The target is a phage tail assembly protein from Cronobacter, and the sequence shown may be only one domain of it. Proteins of this family help build the tail of a bacteriophage. The binder is a helical miniprotein of 90 residues.

Target sequence: MTQTNENTVTLVNPVKRGEQEISTITVIKPNAGTLRGVGLAALATCEVDALIKVLPRMTYPNLTEQEVIALELPDLMALAGKVVGFLSPTSEA

Starting binder sequence: SNNMSPEERERVNESLNLKDKAALMVMLNLALSILRSGSLRLMRKFLRRVDEEYVVRKFRRYMSPEEARRAERALRSIRRQMERKVRAAQ

Predicted complex (target, then binder):
Amino acid sequence: MTQTNENTVTLVNPVKRGEQEISTITVIKPNAGTLRGVGLAALATCEVDALIKVLPRMTYPNLTEQEVIALELPDLMALAGKVVGFLSPTSEA
Amino acid sequence: SNNMSPEERERVNESLNLKDKAALMVMLNLALSILRSGSLRLMRKFLRRVDEEYVVRKFRRYMSPEEARRAERALRSIRRQMERKVRAAQ
């Protein structure tokens, strides 16, 4: 699947859900609904509160806010990088 | 006074995927946001996980000399402020 590698993050510290362990997260391109209630400027500057609200909407599997808050810093930064990548100046067609 | 071995530190910092200028700007913006959030938990994670020397090498690799100097000063200032807040809370 071609889209998953560019927008996929392998977590340094997997998220545990009972018997499940999530080690790979795909970040999904946002639409207007995804961004509702989140300031674009706040997200573009990686404000932590904005990331906590938007990442549950932009991740597959969908993370909860509590899971985002608990992420280790390398993992949060990797996910934030993907989010900002979708907000950057237009990529090629 | 870092508890991680040099190899662990390098591996953790490599996972930040600081492979271009855009990634470095994300890291700086997130660092500033962590500081401004007041979250001591995230500040401690940042100070422990992000190696200043590693990041400075990446600034110099992916930015012009003038941009790299500005980024280095910004990172150092953010780290000093985080350190002060973490100490004040102990």

The site on the target is mostly helical. One helical stretch offers Thr45, Val48, Asp49 and Leu51, with Cys46 and Glu47 nearby in a loop. Another runs from Gln66 to Ala70, and a third carries Leu73, Pro74, Leu76, Met77, Ala80 and Gly81. Between the last two lies a short loop with Leu71 and Glu72, and Val12 sits at the edge. The surface is therefore largely greasy, with exposed backbone and two acids, Glu47 and Glu72, offering polar handles.

The binder covers it mainly with helices 2 and 3. In the starting model, binder Leu30, Val26 and Asn29 sit against the Cys46 region, Leu42 lies on Val48 and Phe46 on Leu73, while Ser33, Lys45 and Arg49 make the polar contacts. Structures here are modelled, and every effect on binding is a computed estimate of interface quality, not a laboratory result. Each step is compared with the parent, the best design so far.

In this binder, Ile34Trp is predicted to leave binding about unaltered, so the parent stays. Residue 34 is on helix 2, where the isoleucine only grazes target Val48 and Leu73. The tryptophan makes fuller contact with Leu73. The larger aromatic surface probably suits this greasy patch, but the extra contact brings no predicted gain.

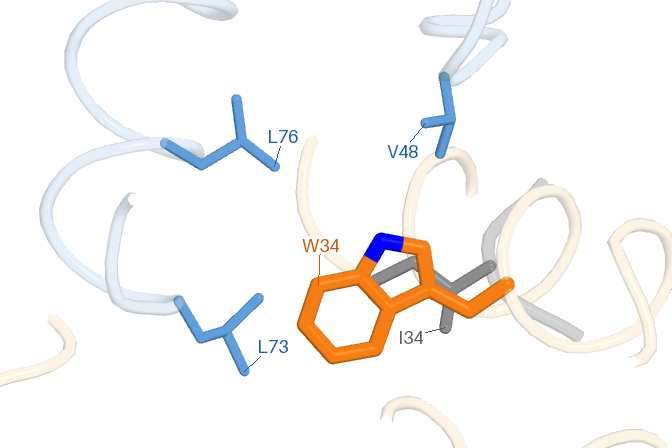
Ile34Trp in close-up, with the old side chain gray, the new one orange and target residues Val48, Leu73 and Leu76 blue. Each close-up shows one of several predicted models, with close polar atoms joined by dashes; only those that persist from model to model count as bonds in the text.

The next step joins four mutations, Leu30Asp/Ser33Ala/Ile34Val/Leu42Phe. Together they seem to diminish predicted affinity by a large margin, and none is kept. In the parent, Leu30 rests on target Cys46, Leu76 and Met77, Ser33 hydrogen-bonds to the backbone of Cys46 and Val48, and Leu42 covers Val48. The variant has no reliable modelled pose, so its new contacts are unknown. An acid at 30 probably sits badly among greasy residues, though the step cannot say which mutation does the harm.

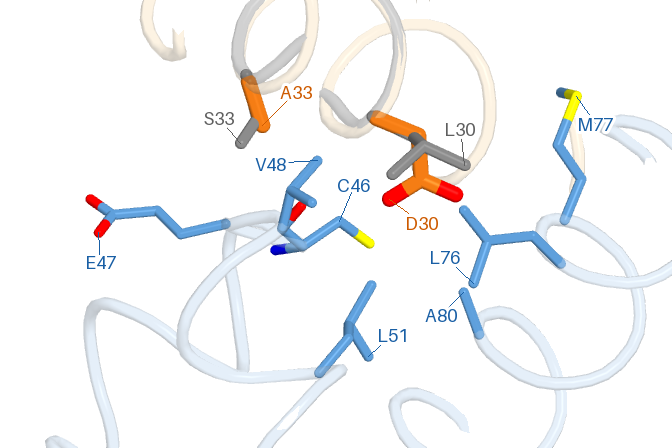
Leu30Asp and Ser33Ala laid onto the earlier pose, near target Cys46, Glu47, Val48, Leu76 and Met77.

The verdict on Phe46Trp is reduced binding, a large predicted loss, and the parent stands. Phe46, on helix 3, lies against target Leu73. Here the mutation is alone, so the loss belongs to it. Tryptophan is also aromatic but bulkier, and its size is the likely problem; the model gives no dependable placement to confirm this.

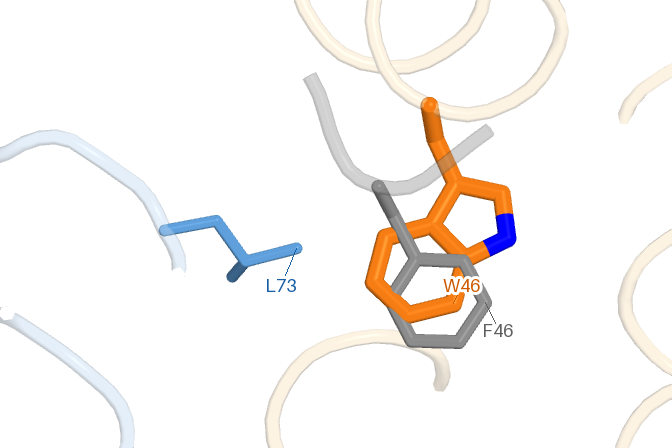
Phe46Trp laid onto the earlier pose, facing target Leu73.

The Ser15Glu/Leu16Ala/Ile34Val/Val50Ile variant is set against the parent, and its predicted binding is found to be plainly inferior. The parent is retained. On helix 1, Ser15 brushes target Val12 and Pro74, while Leu16 sits on Pro74 and Met77; Val50 just reaches Leu73. Cutting Leu16 down to alanine probably gives up greasy surface, but four mutations share the result and the new contacts are not resolved.

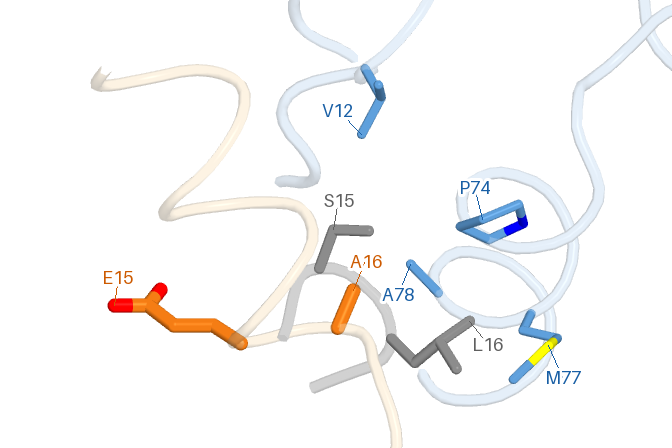
Ser15Glu and Leu16Ala near target Val12, Pro74, Met77 and Ala78.

Note on Ser15Tyr/Ser33Leu/Lys45Trp/Phe46Val: predicted binding goes down a long way, and the parent is unchanged. Ser33 and Lys45 both hydrogen-bond to target backbone, and Lys45 also forms a salt bridge with Glu72. Leucine cannot replace the serine's hydrogen bonds, and tryptophan lacks the lysine's charge, so lost polar contacts are a plausible cause. The share of each mutation stays open, since the modelled pose is unreliable.

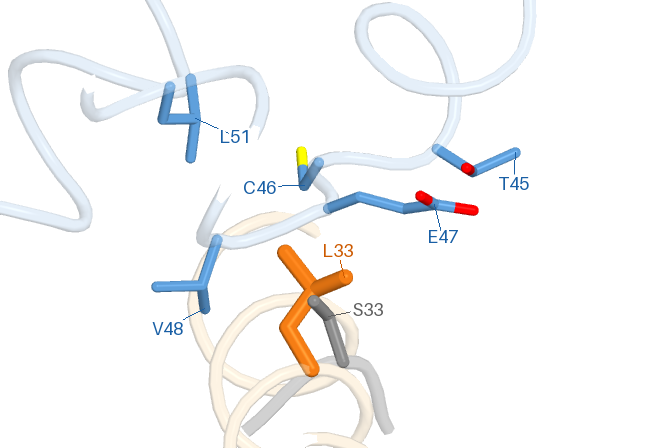
Ser33Leu laid onto the earlier pose, near target Thr45, Cys46, Glu47, Val48 and Leu51.

When you put Asn17Asp/Tyr62Arg into the binder, predicted affinity for the target roughly holds. The parent remains as it is. Residue 17 is in a loop and residue 62 on helix 4, and neither has a steady target contact before or after. With both side chains away from the interface, a flat result is unsurprising.

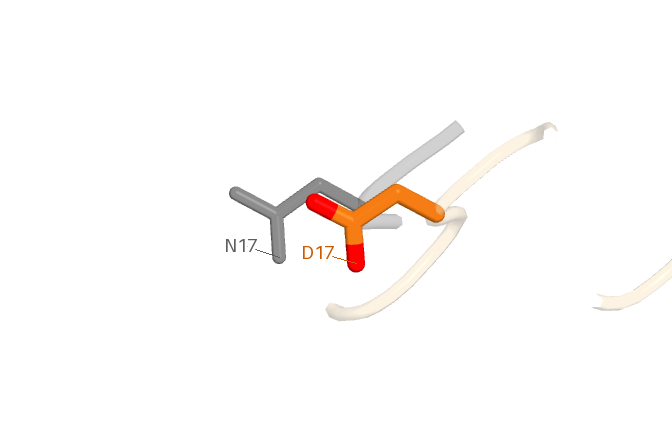
Asn17Asp, with no target residue close enough to draw.

In this binder, Arg61Glu/Gln81Arg is predicted to boost binding plainly, and both mutations carry forward into a new parent. Residue 61 is on helix 4 and residue 81 on helix 5. Neither touches the target steadily in either version, so the contacts do not explain the gain, and the two mutations are not separated.

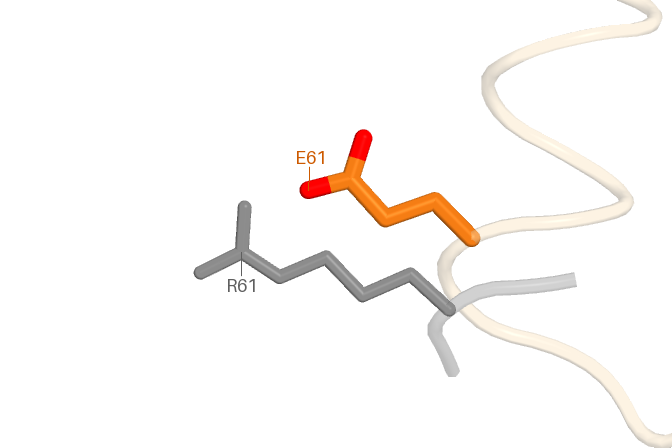
Arg61Glu, with no target residue close enough to draw.

Arg49Gln seems to enhance predicted affinity, and by a large margin, so it becomes part of the parent. On helix 3, the arginine holds target Glu72 through a salt bridge. The glutamine instead hydrogen-bonds to Glu72 and to the backbone of Leu73, and packs against both residues. A neutral polar side chain may suit this corner better than a full charge. Elsewhere, Ser15 settles on Pro74 and Lys45 gains the backbone of Ile69, while Val26 lets go of Ala80 and Gly81 and Phe46 eases off Leu73.

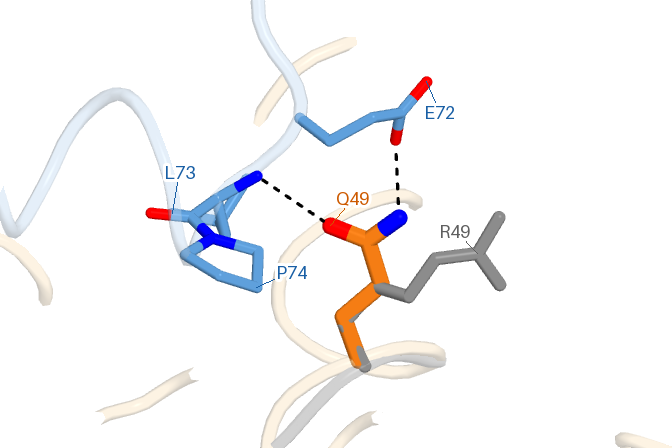
Arg49Gln near target Glu72, Leu73 and Pro74.

The verdict on Ile78Met is about unchanged binding, again as predicted, and the mutation is not adopted. Residue 78 is on helix 5 and has no steady contact with the target as either isoleucine or methionine. One greasy side chain replaces another, away from the interface.

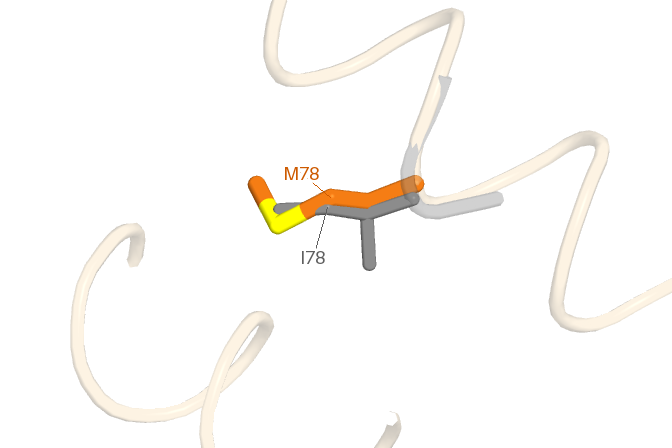
Ile78Met, with no target residue close enough to draw.

The Ser33His/Gln49Arg variant is set against the parent, and its predicted binding is found to be far inferior. Neither mutation is kept. Ser33 lies on target Glu47 and hydrogen-bonds to the backbone of Val48; Gln49 has its contacts with Glu72 and Leu73. Restoring arginine at 49 undoes a mutation that helped on its own, while histidine is much bulkier than serine. Either could contribute, and the variant's pose is too uncertain to tell.

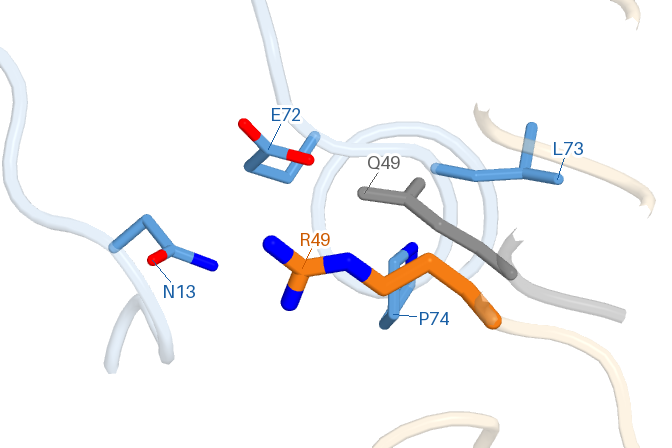
Gln49Arg near target Asn13, Glu72, Leu73 and Pro74.

Note on Gln49Lys: predicted binding goes down sharply, and glutamine stays in the parent. This single mutation leaves only a faint touch on target Glu72, with the Leu73 contacts gone. Lysine's opposite charge to Glu72 evidently does not make up for them in the model. Lys45 also loses its hydrogen bonds to the backbone of Ile69 and Ala70, although Val26 and Phe46 regain some packing.

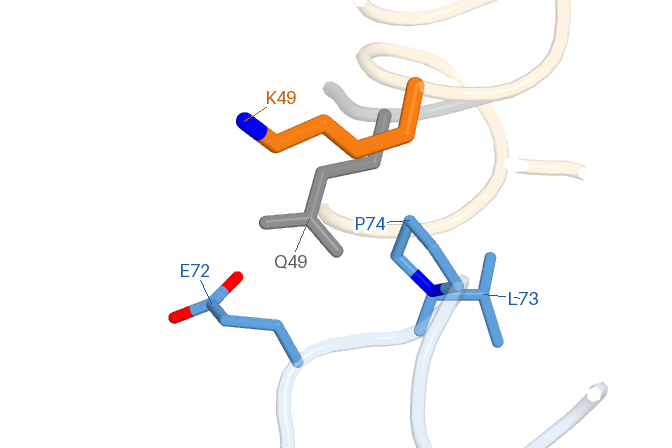
Gln49Lys near target Glu72, Leu73 and Pro74.

When you put Ser15Val/Leu42Val into the binder, predicted affinity for the target falls a long way, so the parent holds its place. Ser15 rests on target Pro74 and Leu42 on Val48. Valine is smaller than leucine, so thinner cover over Val48 is one possible reason. The two mutations are not separated, and the new contacts cannot be read with confidence.

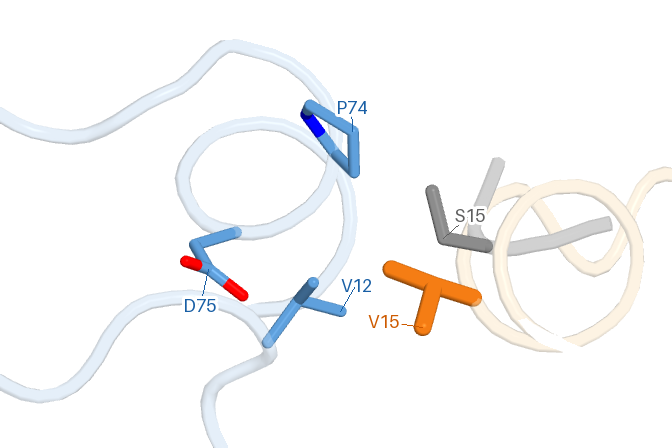
Ser15Val laid onto the earlier pose, near target Val12, Pro74 and Asp75.

In this binder, Gln49Ile is predicted to reduce binding sharply, and the parent keeps its glutamine. Isoleucine only grazes target Leu73 and loses every hydrogen bond made by the glutamine, as expected of a side chain with no polar group. Ser15 comes off Pro74 and Lys45 drops the backbone of Ile69 and Ala70. Val26 gains contacts with Ala80, Gly81 and Val84, without rescuing the prediction.

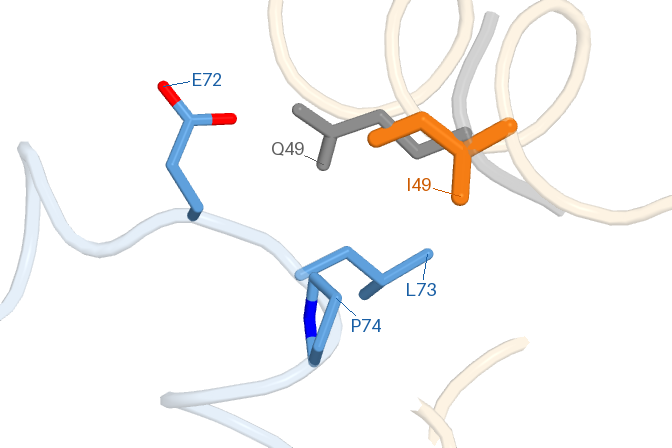
Gln49Ile near target Glu72, Leu73 and Pro74.

Lys45Trp, now tested alone, seems to diminish predicted affinity by a large margin. The lysine stays in the parent. It hydrogen-bonds to the backbone of target Ile69, Ala70 and Leu71 and lies along Leu73. Tryptophan is bulky and uncharged, and probably cannot reproduce that set of contacts, though its own placement is not trustworthy.

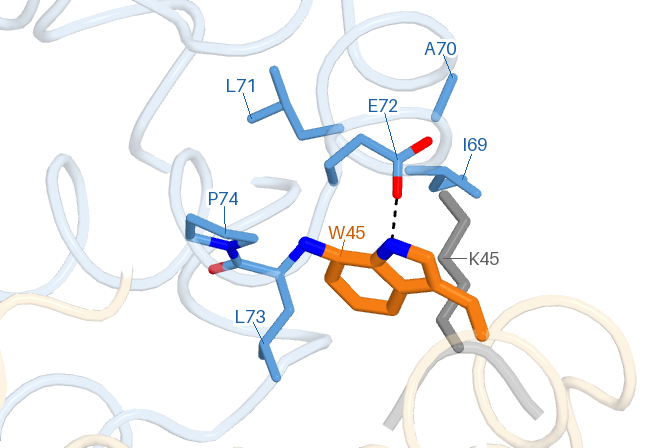
Lys45Trp near target Ile69, Ala70, Leu71, Glu72 and Leu73.

The verdict on Asn29Arg is about unchanged binding, by prediction, and the parent is left alone. On helix 2, asparagine and arginine both pack against target Thr45 and Cys46. The added length and positive charge appear to be tolerated here. Lys45 gains some packing on Glu72, with no clear benefit.

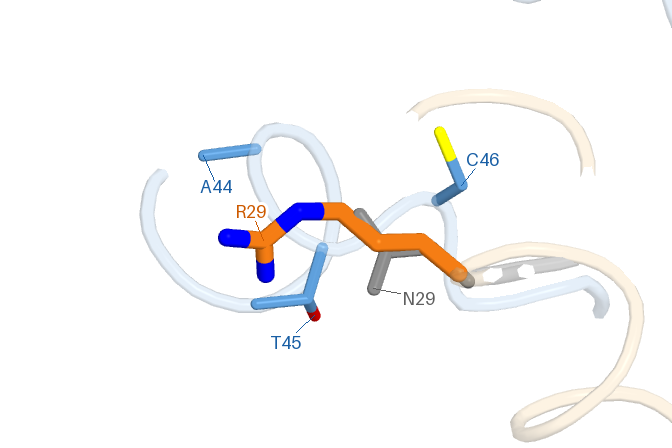
Asn29Arg near target Ala44, Thr45 and Cys46.

The Leu18Phe/Ile34Glu variant is set against the parent, and its predicted binding is found to be far inferior. Both mutations are dropped. Phe18 packs on target Met77, which Leu18 merely grazes, and Glu34 lies on Val48. A charge against greasy Val48 is a likely weakness, but the pair is not separated. Leu30 also loses Cys46 and Met77, and Asn29 loses Cys46.

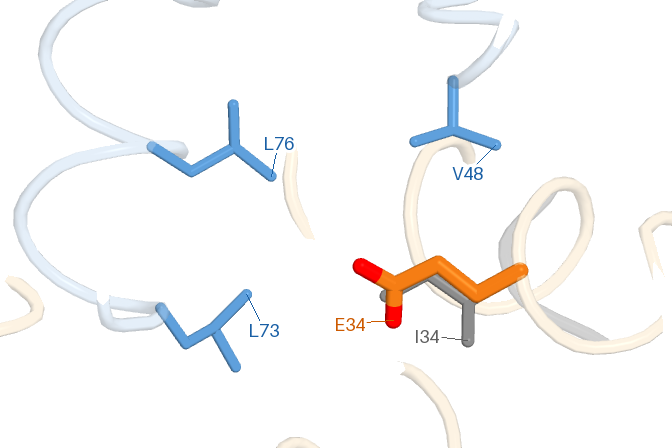
Ile34Glu near target Val48, Leu73 and Leu76.

Note on Ser5Thr/Val12Met/Asn17Gly/Val26Gln: predicted binding goes up plainly, and all four mutations enter the parent. Residues 5 and 17 are in loops without steady target contact. On helix 1, Met12 newly packs on target Pro74. On helix 2, Gln26 keeps Cys46 and adds a hydrogen bond to the backbone of Met77, which valine's side chain cannot form. These new contacts may help, but the gain belongs to the group. Leu30 moves from Cys46 and Met77 to Val48, where Ile34 joins it.

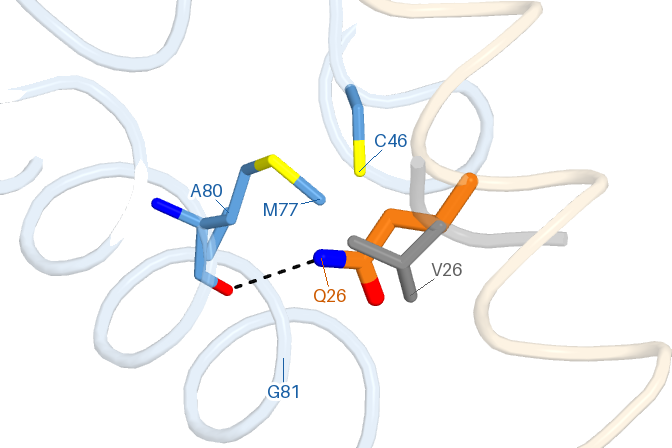
Val26Gln near target Cys46, Met77, Ala80 and Gly81.

When you put Leu30Val/Phe46Leu into the binder, predicted affinity for the target falls plainly, and the parent survives. Val30 packs on target Met77 rather than Val48, while Leu46 still lies on Leu73. Both new side chains are greasy but smaller or no longer aromatic, so poorer filling of the interface is a reasonable inference. The step does not show which one matters more.

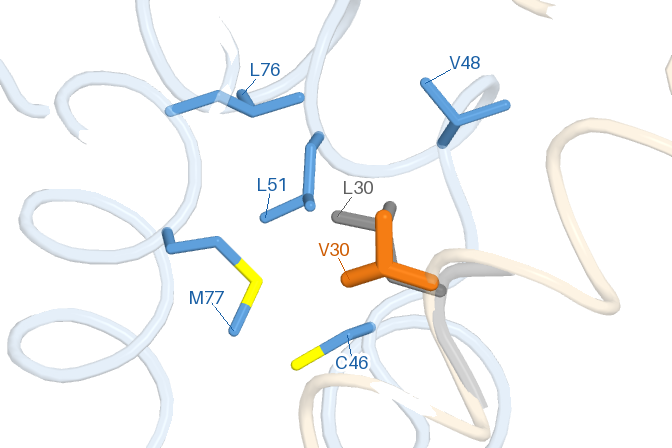
Leu30Val near target Cys46, Val48, Leu51, Leu76 and Met77.

The best design overall is thus the parent carrying Arg61Glu/Gln81Arg, Arg49Gln and Ser5Thr/Val12Met/Asn17Gly/Val26Gln. Its predicted binding is far better than that of the starting design, and its modelled interface is confident.

Best binder sequence: SNNMTPEERERMNESLGLKDKAALMQMLNLALSILRSGSLRLMRKFLRQVDEEYVVRKFREYMSPEEARRAERALRSIRRRMERKVRAAQ

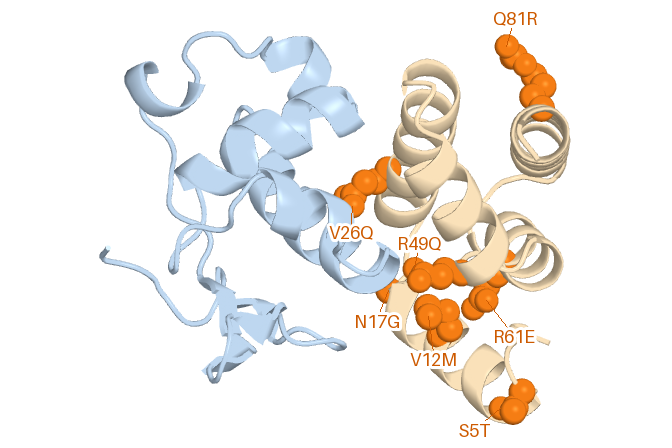
The whole complex, with the target pale blue, the binder pale orange and the side chains that differ from the start as orange spheres.

What this target wants, as far as the predictions go, is a greasy core with precise polar contacts around it. Position 49 gives the clearest lesson: glutamine, reaching both Glu72 and the Leu73 backbone, is favored over arginine, lysine and isoleucine, each compared with it in a single mutation. Position 45 favors lysine, which holds the backbone from Ile69 to Leu71; tryptophan alone is costly. Position 46 favors phenylalanine against Leu73. Tryptophan fails there alone, while valine and leucine appear only in losing combinations.

Other preferences are less certain. Leucine at 30 and 42 and serine at 33 sit in every better design, and their replacements all lose, but always in company. The same doubt covers Ser15 and Leu16 beside Pro74. Met12 and Gln26 look useful, though they arrive together with two other mutations. Positions 29 and 34 are more forgiving: arginine at 29 and tryptophan at 34 are each neutral alone, although glutamate at 34 is part of a heavy loss.

The predictions advise against placing an acid in the greasy patch, swapping a backbone-binding polar side chain for a greasy one, or assuming that a positive charge near Glu72 is enough. Away from the interface, mutations may be neutral or helpful, and the contacts do not show why.